The target is small, acid-soluble spore protein N from Thalassobacillus, or possibly one domain of it. The site is a mostly helical surface that takes in the end of the chain, and the binder is an antibody Fv. The structures and outcomes described here are computed, so they are plausible predictions that no measurement has checked.

Target sequence: MSYYQNKQEAFQHASNKVNDAERTADDILMAIHEADYGTELAHLKEEVNQAYQQVEKALTVASEHQETQLKSYKEQLDKIRNQLL

Starting design: VH: QVQLVQSGGGVVQPRRSLRLSCAASGFTISDHGMHWVRQAPGKGLEWVAVIKVYEGEKYYADSVKGRFTVSRDNSKNTLYLQMNSLRAEDTSVYYCARLGLLIDSSNNFTYAFDTWGQGTLVTVSS VL: QPVLTQPPSASGSPGQRVTISCSGSSSNIGLGDVNWYQQLPGTAPKLLIYSNNERPSGVPDRFSGSKSGTSASLAISGLQSEDEAVYYCAAEDFSLGGITVFGGGTKLTVL

Modelled complex:
Amino acid sequence: MSYYQNKQEAFQHASNKVNDAERTADDILMAIHEADYGTELAHLKEEVNQAYQQVEKALTVASEHQETQLKSYKEQLDKIRNQLL
Amino acid sequence: QVQLVQSGGGVVQPRRSLRLSCAASGFTISDHGMHWVRQAPGKGLEWVAVIKVYEGEKYYADSVKGRFTVSRDNSKNTLYLQMNSLRAEDTSVYYCARLGLLIDSSNNFTYAFDTWGQGTLVTVSS
Amino acid sequence: QPVLTQPPSASGSPGQRVTISCSGSSSNIGLGDVNWYQQLPGTAPKLLIYSNNERPSGVPDRFSGSKSGTSASLAISGLQSEDEAVYYCAAEDFSLGGITVFGGGTKLTVL
Repeated sequence: MSYYQNKQEAFQHASNKVNDAERTADDILMAIHEADYGTELAHLKEEVNQAYQQVEKALTVASEHQETQLKSYKEQLDKIRNQLL
Repeated sequence: QVQLVQSGGGVVQPRRSLRLSCAASGFTISDHGMHWVRQAPGKGLEWVAVIKVYEGEKYYADSVKGRFTVSRDNSKNTLYLQMNSLRAEDTSVYYCARLGLLIDSSNNFTYAFDTWGQGTLVTVSS
Repeated sequence: QPVLTQPPSASGSPGQRVTISCSGSSSNIGLGDVNWYQQLPGTAPKLLIYSNNERPSGVPDRFSGSKSGTSASLAISGLQSEDEAVYYCAAEDFSLGGITVFGGGTKLTVL
């Protein structure tokens, strides 16, 4: 796999994980149900942790352009973590 | 550097009201979930209430729901607990506590009460 | 009644190792992290252990934690007289919307 494909794959995995965490956060914050809320909260914490790990992984091989977007993703994840405080 | 200083306790009669204060320094109070935790004499810790970062959402233990209100004044960097319809079983030391964000050795995040106020005694007695 | 179960007391002689157990459920310890708080006589609780086994700055390495299944344990090695305190385990309970639940506390006596 070429250097270009490796960094693009790492970026895409990070982007996918951030988008998954955002959707889960939106679902929890928009539609709170007693039975589902606690389970979704535990799931969201795990998804945010996985997203951080994928962003950090992608940063090790990122281009300057990708690095800017990945830093923006970290800010989005920071927002989710802070909302759960 | 981060500090919570409490005030407002005392002795009150049943069915009366009391407001507790918790002044924060070294951080912005609206950036953290702020909790009240109480301890009856000779007993353990009991979670009471929270005002969260997201939308200032408020949650209460069943034992105080409908009687207690948590709030904050961001301009004074101060957390409050309004306690109405007080009962003898509300007699406790009341602590305010900050929920902190902590990173573990695996680079995962977690939450814990990393800062506590000194406690304020509330005695409900006829 | 506390949601998490701890022995009400524990004891040991200076230099010994003491463990304090904490029993929970699949909705709290089974799903999330365990924190431990130390309450010295006449003082507010202080964070002692977070994320099951992590020590905040200033906490000696003779304090350690572990978690297995729905149970957790705090271990204190090289016991010292200043360790005499009440120790509380805590966890988020996801059946209760992620609020914190506490154990009943364990009063540690140094003999």

Numbering runs sequentially along each chain. Binder residues are marked VH or VL, and unmarked residues are the target's. At the start, VH Val53, Leu99 and Tyr111 surround the terminal Leu85, VH Phe109 lies against Lys45, Val48, Asn49 and Arg81, and VL Phe94 covers Gly38, Leu41 and Ala42. Each variant is compared with the parent, the best design so far.

Problem: What do the swaps VH Y54L in CDR-H2 and VH L101I in CDR-H3 do?

Solution: The predicted effect is positive, and this variant becomes the parent. VH Leu54 covers Leu29 and Gln83 as the tyrosine did. VH Ile101 keeps Arg81 and adds Leu85, suggesting that its branched shape suits the nonpolar chain end. VH Phe109 also gains Tyr52, and VH Tyr111 now packs against Arg81.

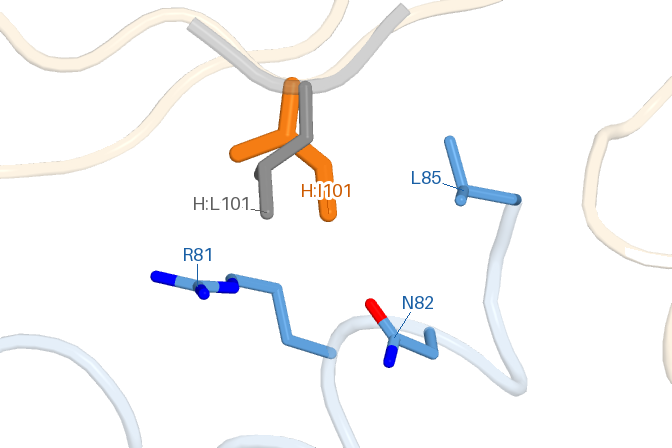
VH L101I beside Arg81, Asn82 and Leu85, with the old side chain gray, the new one orange and target residues blue. Here and below, any dashes link polar atoms that lie close in one sampled model; some don't hold up in repeat predictions, and the text doesn't count them.

Problem: How does CDR-H3 respond to VH N108F and F109I?

Solution: The predicted loss is large, and no reliable pose emerges. In the parent, VH Asn108 hydrogen-bonds to Gln53, which a phenylalanine side chain cannot do. VH Phe109 spans Lys45, Val48, Asn49, Tyr52 and Arg81, probably too broad a patch for isoleucine.

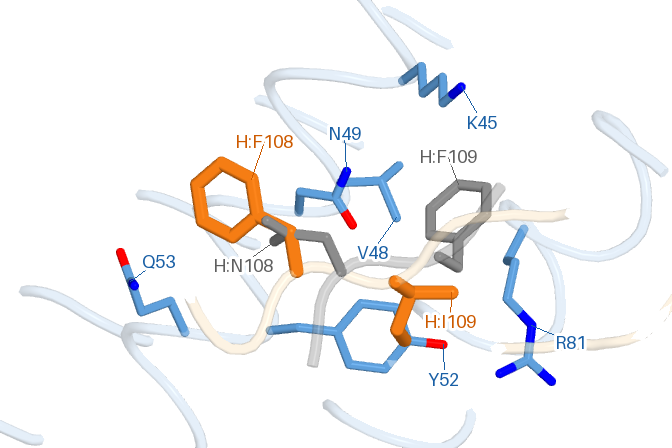
VH F109I and N108F with Lys45, Val48, Asn49, Tyr52, Gln53 and Arg81.

Problem: What follows from VH L54H with I101L?

Solution: This variant underperforms in silico. VH His54 keeps Leu29 but loses Gln83, and VH Leu101 gives up Leu85. The packing of VH Phe109 on Tyr52 and VH Tyr111 on Arg81 also goes, a thinning that a new contact between VH Glu57 and Ile32 apparently cannot offset.

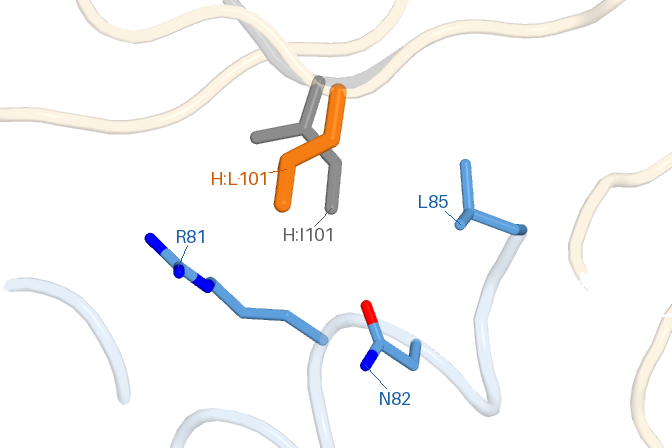
VH I101L near Arg81, Asn82 and Leu85.

Problem: In CDR-L3, what is the effect of VL F94Y and G97N?

Solution: They bring a predicted gain and are carried forward. VL Tyr94 preserves the ring's contacts with Gly38, Leu41 and Ala42. VL Asn97 rests against Tyr37, which glycine only grazed. That added surface may explain the gain, though neither swap is tested alone.

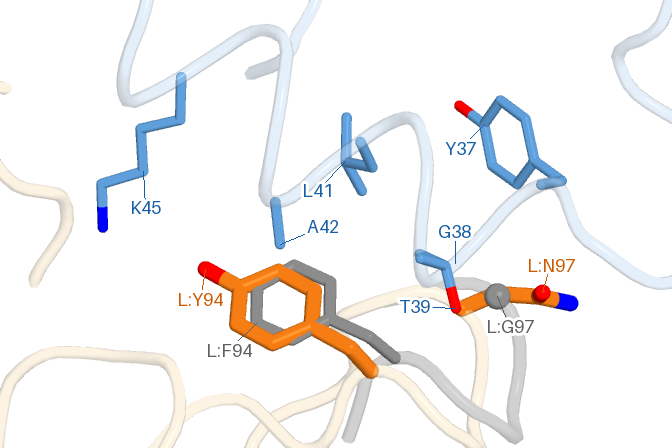
VL F94Y and G97N with Tyr37, Gly38, Leu41 and Ala42.

Problem: How do VH L99V and Y111Q, both in CDR-H3, fare?

Solution: The predicted effect is negative. The shorter VH Val99 scarcely reaches Leu85. VH Gln111 keeps Leu85 but loses the tyrosine's packing on Arg81 and Leu84 and its hydrogen bond to the Arg81 backbone. VL Asp33 also loses its salt bridge to Lys45. New CDR-H2 contacts with Tyr37 and Leu85 seem a poor exchange.

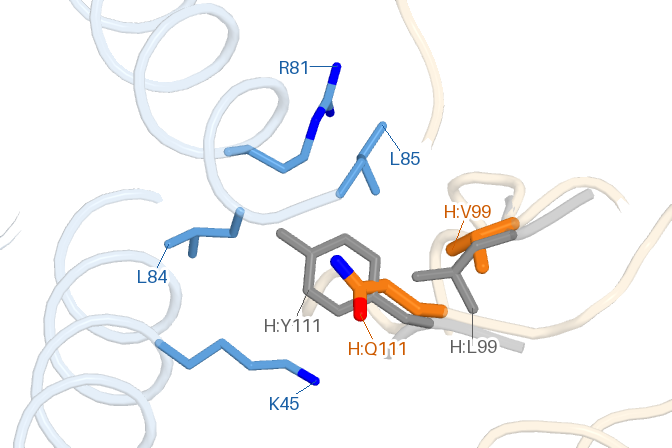
VH Y111Q and L99V with Lys45, Arg81, Leu84 and Leu85.

Problem: What happens with VH V53Y and L54P in CDR-H2?

Solution: The variant underperforms by a wide margin in silico. VH Val53 packs on Leu85 and shares a backbone hydrogen bond with it, whereas the tyrosine lies against Asn82 and Gln83 instead. VH Pro54 trades Leu29 for Gln83, and VH Ile101 loses Leu85. Added bulk and proline's restricted backbone may together displace the loop.

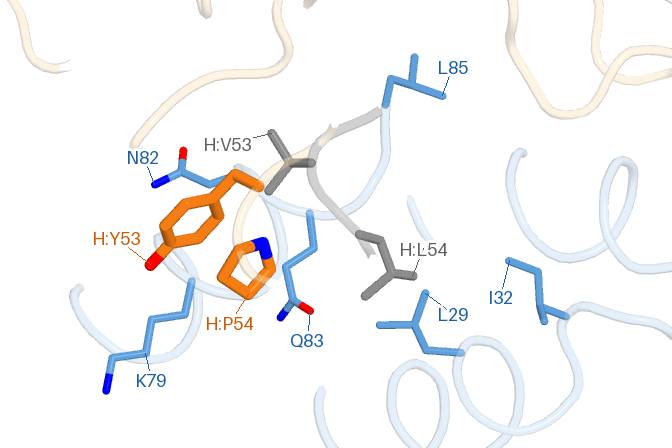
VH V53Y and L54P with Leu29, Asn82, Gln83 and Leu85.

Problem: What comes of combining VH H32Y, L54H and I101L with VL N97H?

Solution: A large predicted loss results. VH Leu101 again lacks the Leu85 contact, and VL His97 leaves Tyr37 without settling elsewhere. VH His54 still meets Leu29, while position 32 of VH, in CDR-H1, stays marginal to Leu85. As with the earlier L54H and I101L pair, neighboring packing on Tyr52 and Arg81 disappears.

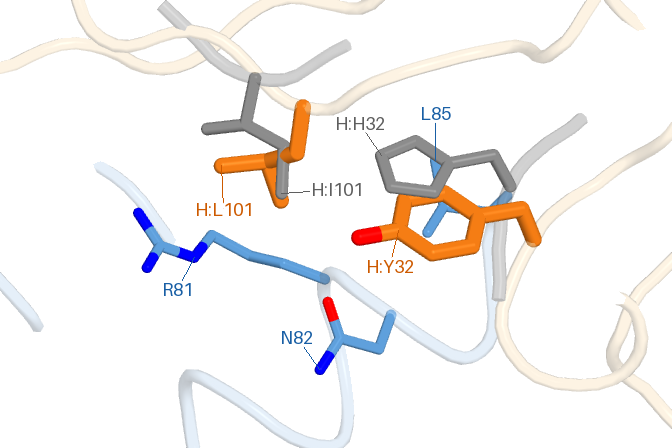
VH I101L and H32Y with Arg81, Asn82 and Leu85.

Problem: How does a variant with VH K52R, V53K and F109L plus VL Y94K compare?

Solution: The predicted effect is strongly negative, with no dependable pose. VH Lys52 makes only glancing contact in the parent, but the other swaps alter well-packed positions. Lysines bring charge to the nonpolar surfaces of Leu85 and Leu41, and leucine offers less area than the VH Phe109 ring. Any of these could contribute.

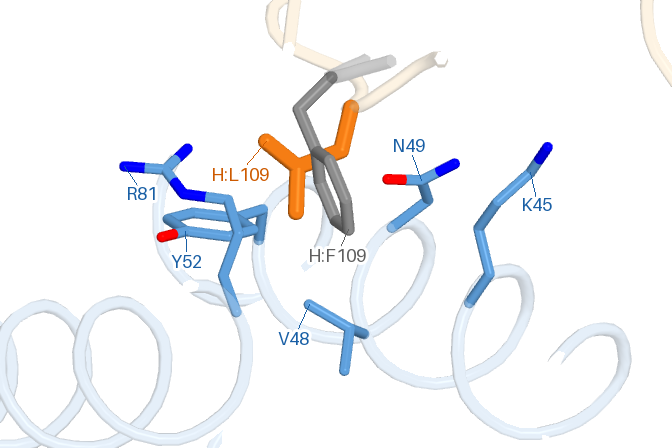
VH F109L with Lys45, Val48, Asn49, Tyr52 and Arg81.

Problem: What about VH D31E in CDR-H1, with VH L102F, I103T and Y111F in CDR-H3?

Solution: This variant outperforms in silico and becomes the parent. VH Phe111 still packs on Arg81, Leu84 and Leu85, so the tyrosine's hydrogen bond appears dispensable. The other swapped residues have little or no target contact. Elsewhere, VH Asn107 meets Glu56 and VL Asn97 hydrogen-bonds to the Gly38 backbone, while VH Ser106 and Thr110 lose hydrogen bonds to Gln53 and Lys45, respectively. The contacts single out no cause.

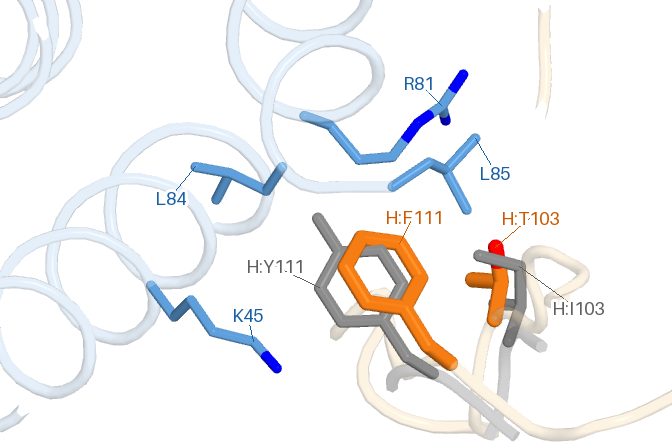
VH Y111F and I103T with Lys45, Arg81, Leu84 and Leu85.

Problem: What do VH G100Y in CDR-H3 and VL Y94L do together?

Solution: They give a large predicted loss and an uncertain pose. VH Gly100 sits at the fringe of Leu85, where a ring may crowd the loop. VL Leu94 may also cover Leu41 and Ala42 less well than tyrosine.

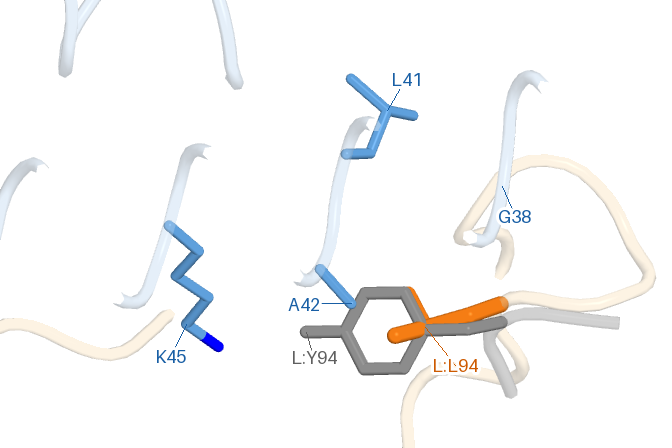
VL Y94L with Gly38, Leu41, Ala42 and Lys45.

Problem: What is the result of VH G100I with F109Y?

Solution: The variant falls far below the parent in silico and has no trustworthy pose. Isoleucine restricts a backbone that glycine leaves flexible, and tyrosine adds a hydroxyl to a ring already surrounded by the target. Either could be responsible.

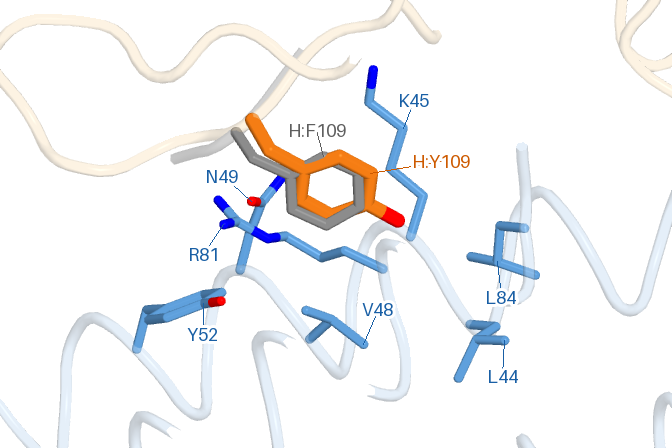
VH F109Y with Lys45, Val48, Asn49, Tyr52 and Arg81.

Problem: How do the CDR-H3 swaps VH N107S and F111L turn out?

Solution: The predicted effect is negative. VH Ser107 only brushes Glu56, against which asparagine packed. VH Leu111 retains Leu84 but misses Arg81 and Leu85. Although VH Phe109 picks up Leu84, the smaller side chains seem to lack the necessary reach.

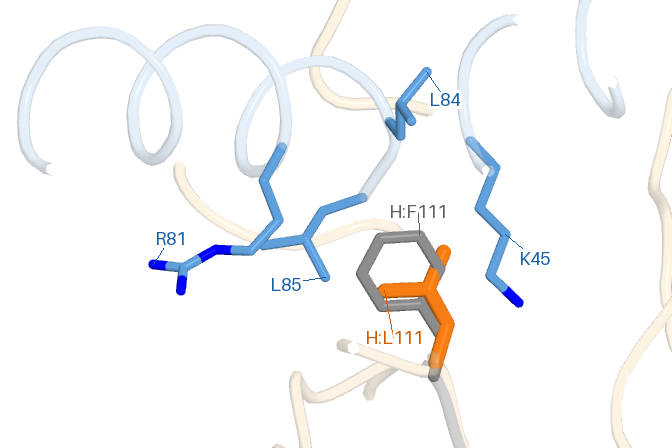
VH F111L with Lys45, Arg81, Leu84 and Leu85.

Problem: What follows from VH K52S in CDR-H2 with VL Y94H?

Solution: The predicted loss is large, and the pose cannot be relied on. In this parent, VH Lys52 lays its long side chain against Leu85, which serine probably cannot reach. Histidine keeps a ring at VL position 94, but a smaller, more polar one that may suit Leu41 and Ala42 poorly.

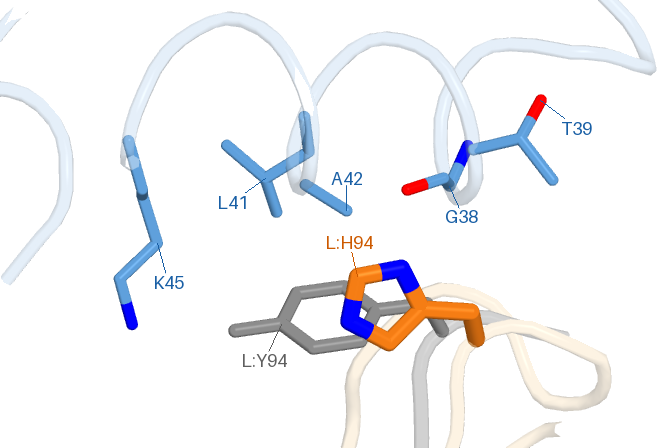
VL Y94H, overlaid on the earlier design's pose, with Gly38, Leu41 and Ala42.

Problem: How do VH G33N, E57Q and L99F combine with VL Y94V?

Solution: The variant underperforms heavily in silico, without a credible pose. VH Asn33 and Phe99 would add bulk near Leu85, VH Gln57 alters the residue resting on Ile32, and VL Val94 removes the ring over Leu41 and Ala42. Their effects cannot be separated.

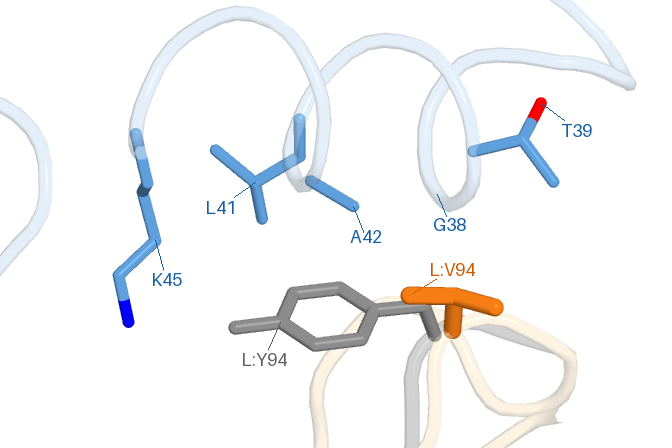
VL Y94V, overlaid on the earlier design's pose, with Gly38, Leu41 and Ala42.

Problem: What is the effect of VH Y59F in CDR-H2 with VH F111D?

Solution: The predicted effect is strongly negative. VH position 59 skims Ile32 and Tyr37 with either ring. VH Asp111 forms a salt bridge to Lys45 but abandons Arg81, Leu84 and Leu85, and neighboring contacts with Glu56, Lys45 and Gly38 vanish. A charge pair seems no substitute for packing here.

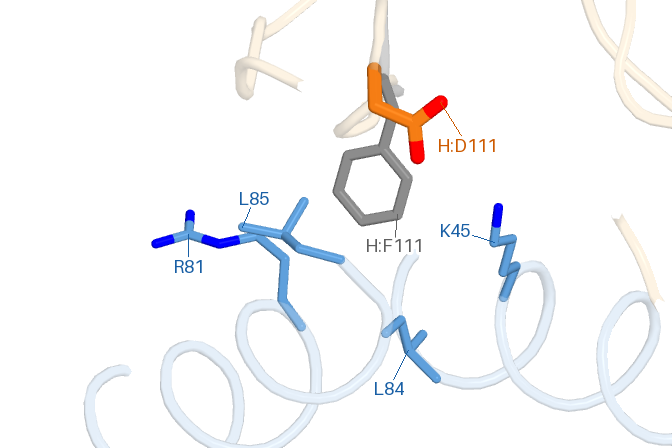
VH F111D with Lys45, Arg81, Leu84 and Leu85.

Problem: What happens with VH L99W, F109W and F111W plus VL Y94T?

Solution: They produce a large predicted loss. VH Trp99 keeps Leu85, but VH Trp109 loses Lys45 and Val48, and VH Trp111 exchanges Arg81 for Lys45. VL Thr94 moves from Leu41 and Ala42 to Gly38 and Thr39. The backbone bond to Leu85 passes from VH Val53 to VH Gly33, suggesting that the altered side chains shift the whole fit.

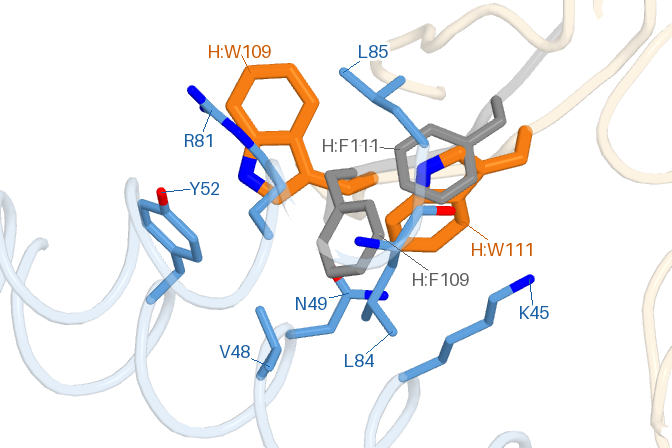
VH F109W and F111W with Lys45, Val48, Tyr52, Arg81, Leu84 and Leu85.

Problem: How does VH G100Q fare alongside VL G98H in CDR-L3?

Solution: It underperforms in silico. VL His98 gains packing on Leu41 and Leu84, and VH Ile101 reaches Asn82, while VH Gln100 remains peripheral. However, VL Glu92 loses its salt bridge to Lys45, VH Phe111 loses Arg81, and VH Asn107 loses Glu56. The new side chains may disturb more than they add.

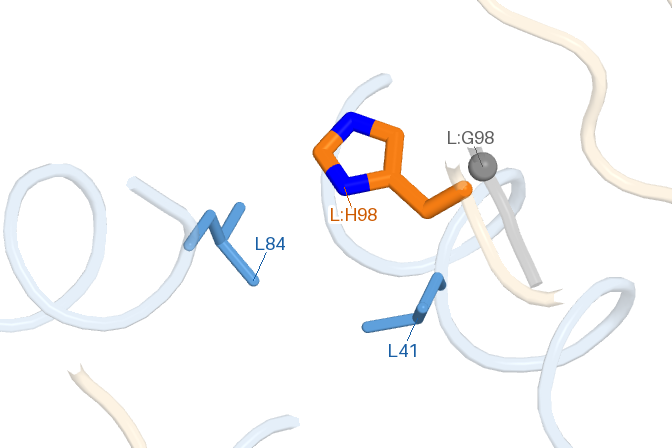
VL G98H beside Leu41 and Leu84.

The best design overall carries VH D31E, Y54L, L101I, L102F, I103T and Y111F with VL F94Y and G97N. It far outperforms the start in silico, and its interface is predicted with confidence.

Final design: VH: QVQLVQSGGGVVQPRRSLRLSCAASGFTISEHGMHWVRQAPGKGLEWVAVIKVLEGEKYYADSVKGRFTVSRDNSKNTLYLQMNSLRAEDTSVYYCARLGIFTDSSNNFTFAFDTWGQGTLVTVSS VL: QPVLTQPPSASGSPGQRVTISCSGSSSNIGLGDVNWYQQLPGTAPKLLIYSNNERPSGVPDRFSGSKSGTSASLAISGLQSEDEAVYYCAAEDYSLNGITVFGGGTKLTVL

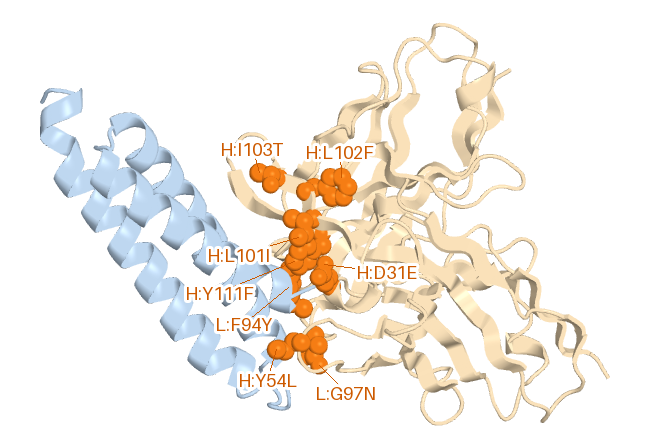
The final complex, with the target pale blue, the binder pale orange and side chains that differ from the start as orange spheres.

Because the swaps come in groups, the preferences of this target are inferences. The predictions favor enclosing Leu85 with aliphatic side chains at VH Val53, Leu99 and Ile101, helped by VH Lys52 and the backbone bond from VH Val53, with VH Leu54 covering Leu29 and Gln83. They also favor phenylalanine at VH 109 across Lys45, Val48, Asn49, Tyr52 and Arg81, and phenylalanine or tyrosine at both VH 111, against Arg81, Leu84 and Leu85, and VL 94, over Leu41 and Ala42.

Polar partners complete the modelled interface: VH Asn107 at Glu56, VH Asn108 at Gln53, VL Asn97 at Tyr37 and Gly38, and VL Glu92 at Lys45. The predictions argue against making the three aromatic anchors smaller, charged or as large as tryptophan, against replacing VH Gly100, and against buying a new contact at the cost of the packing around Arg81, Leu84 and Leu85.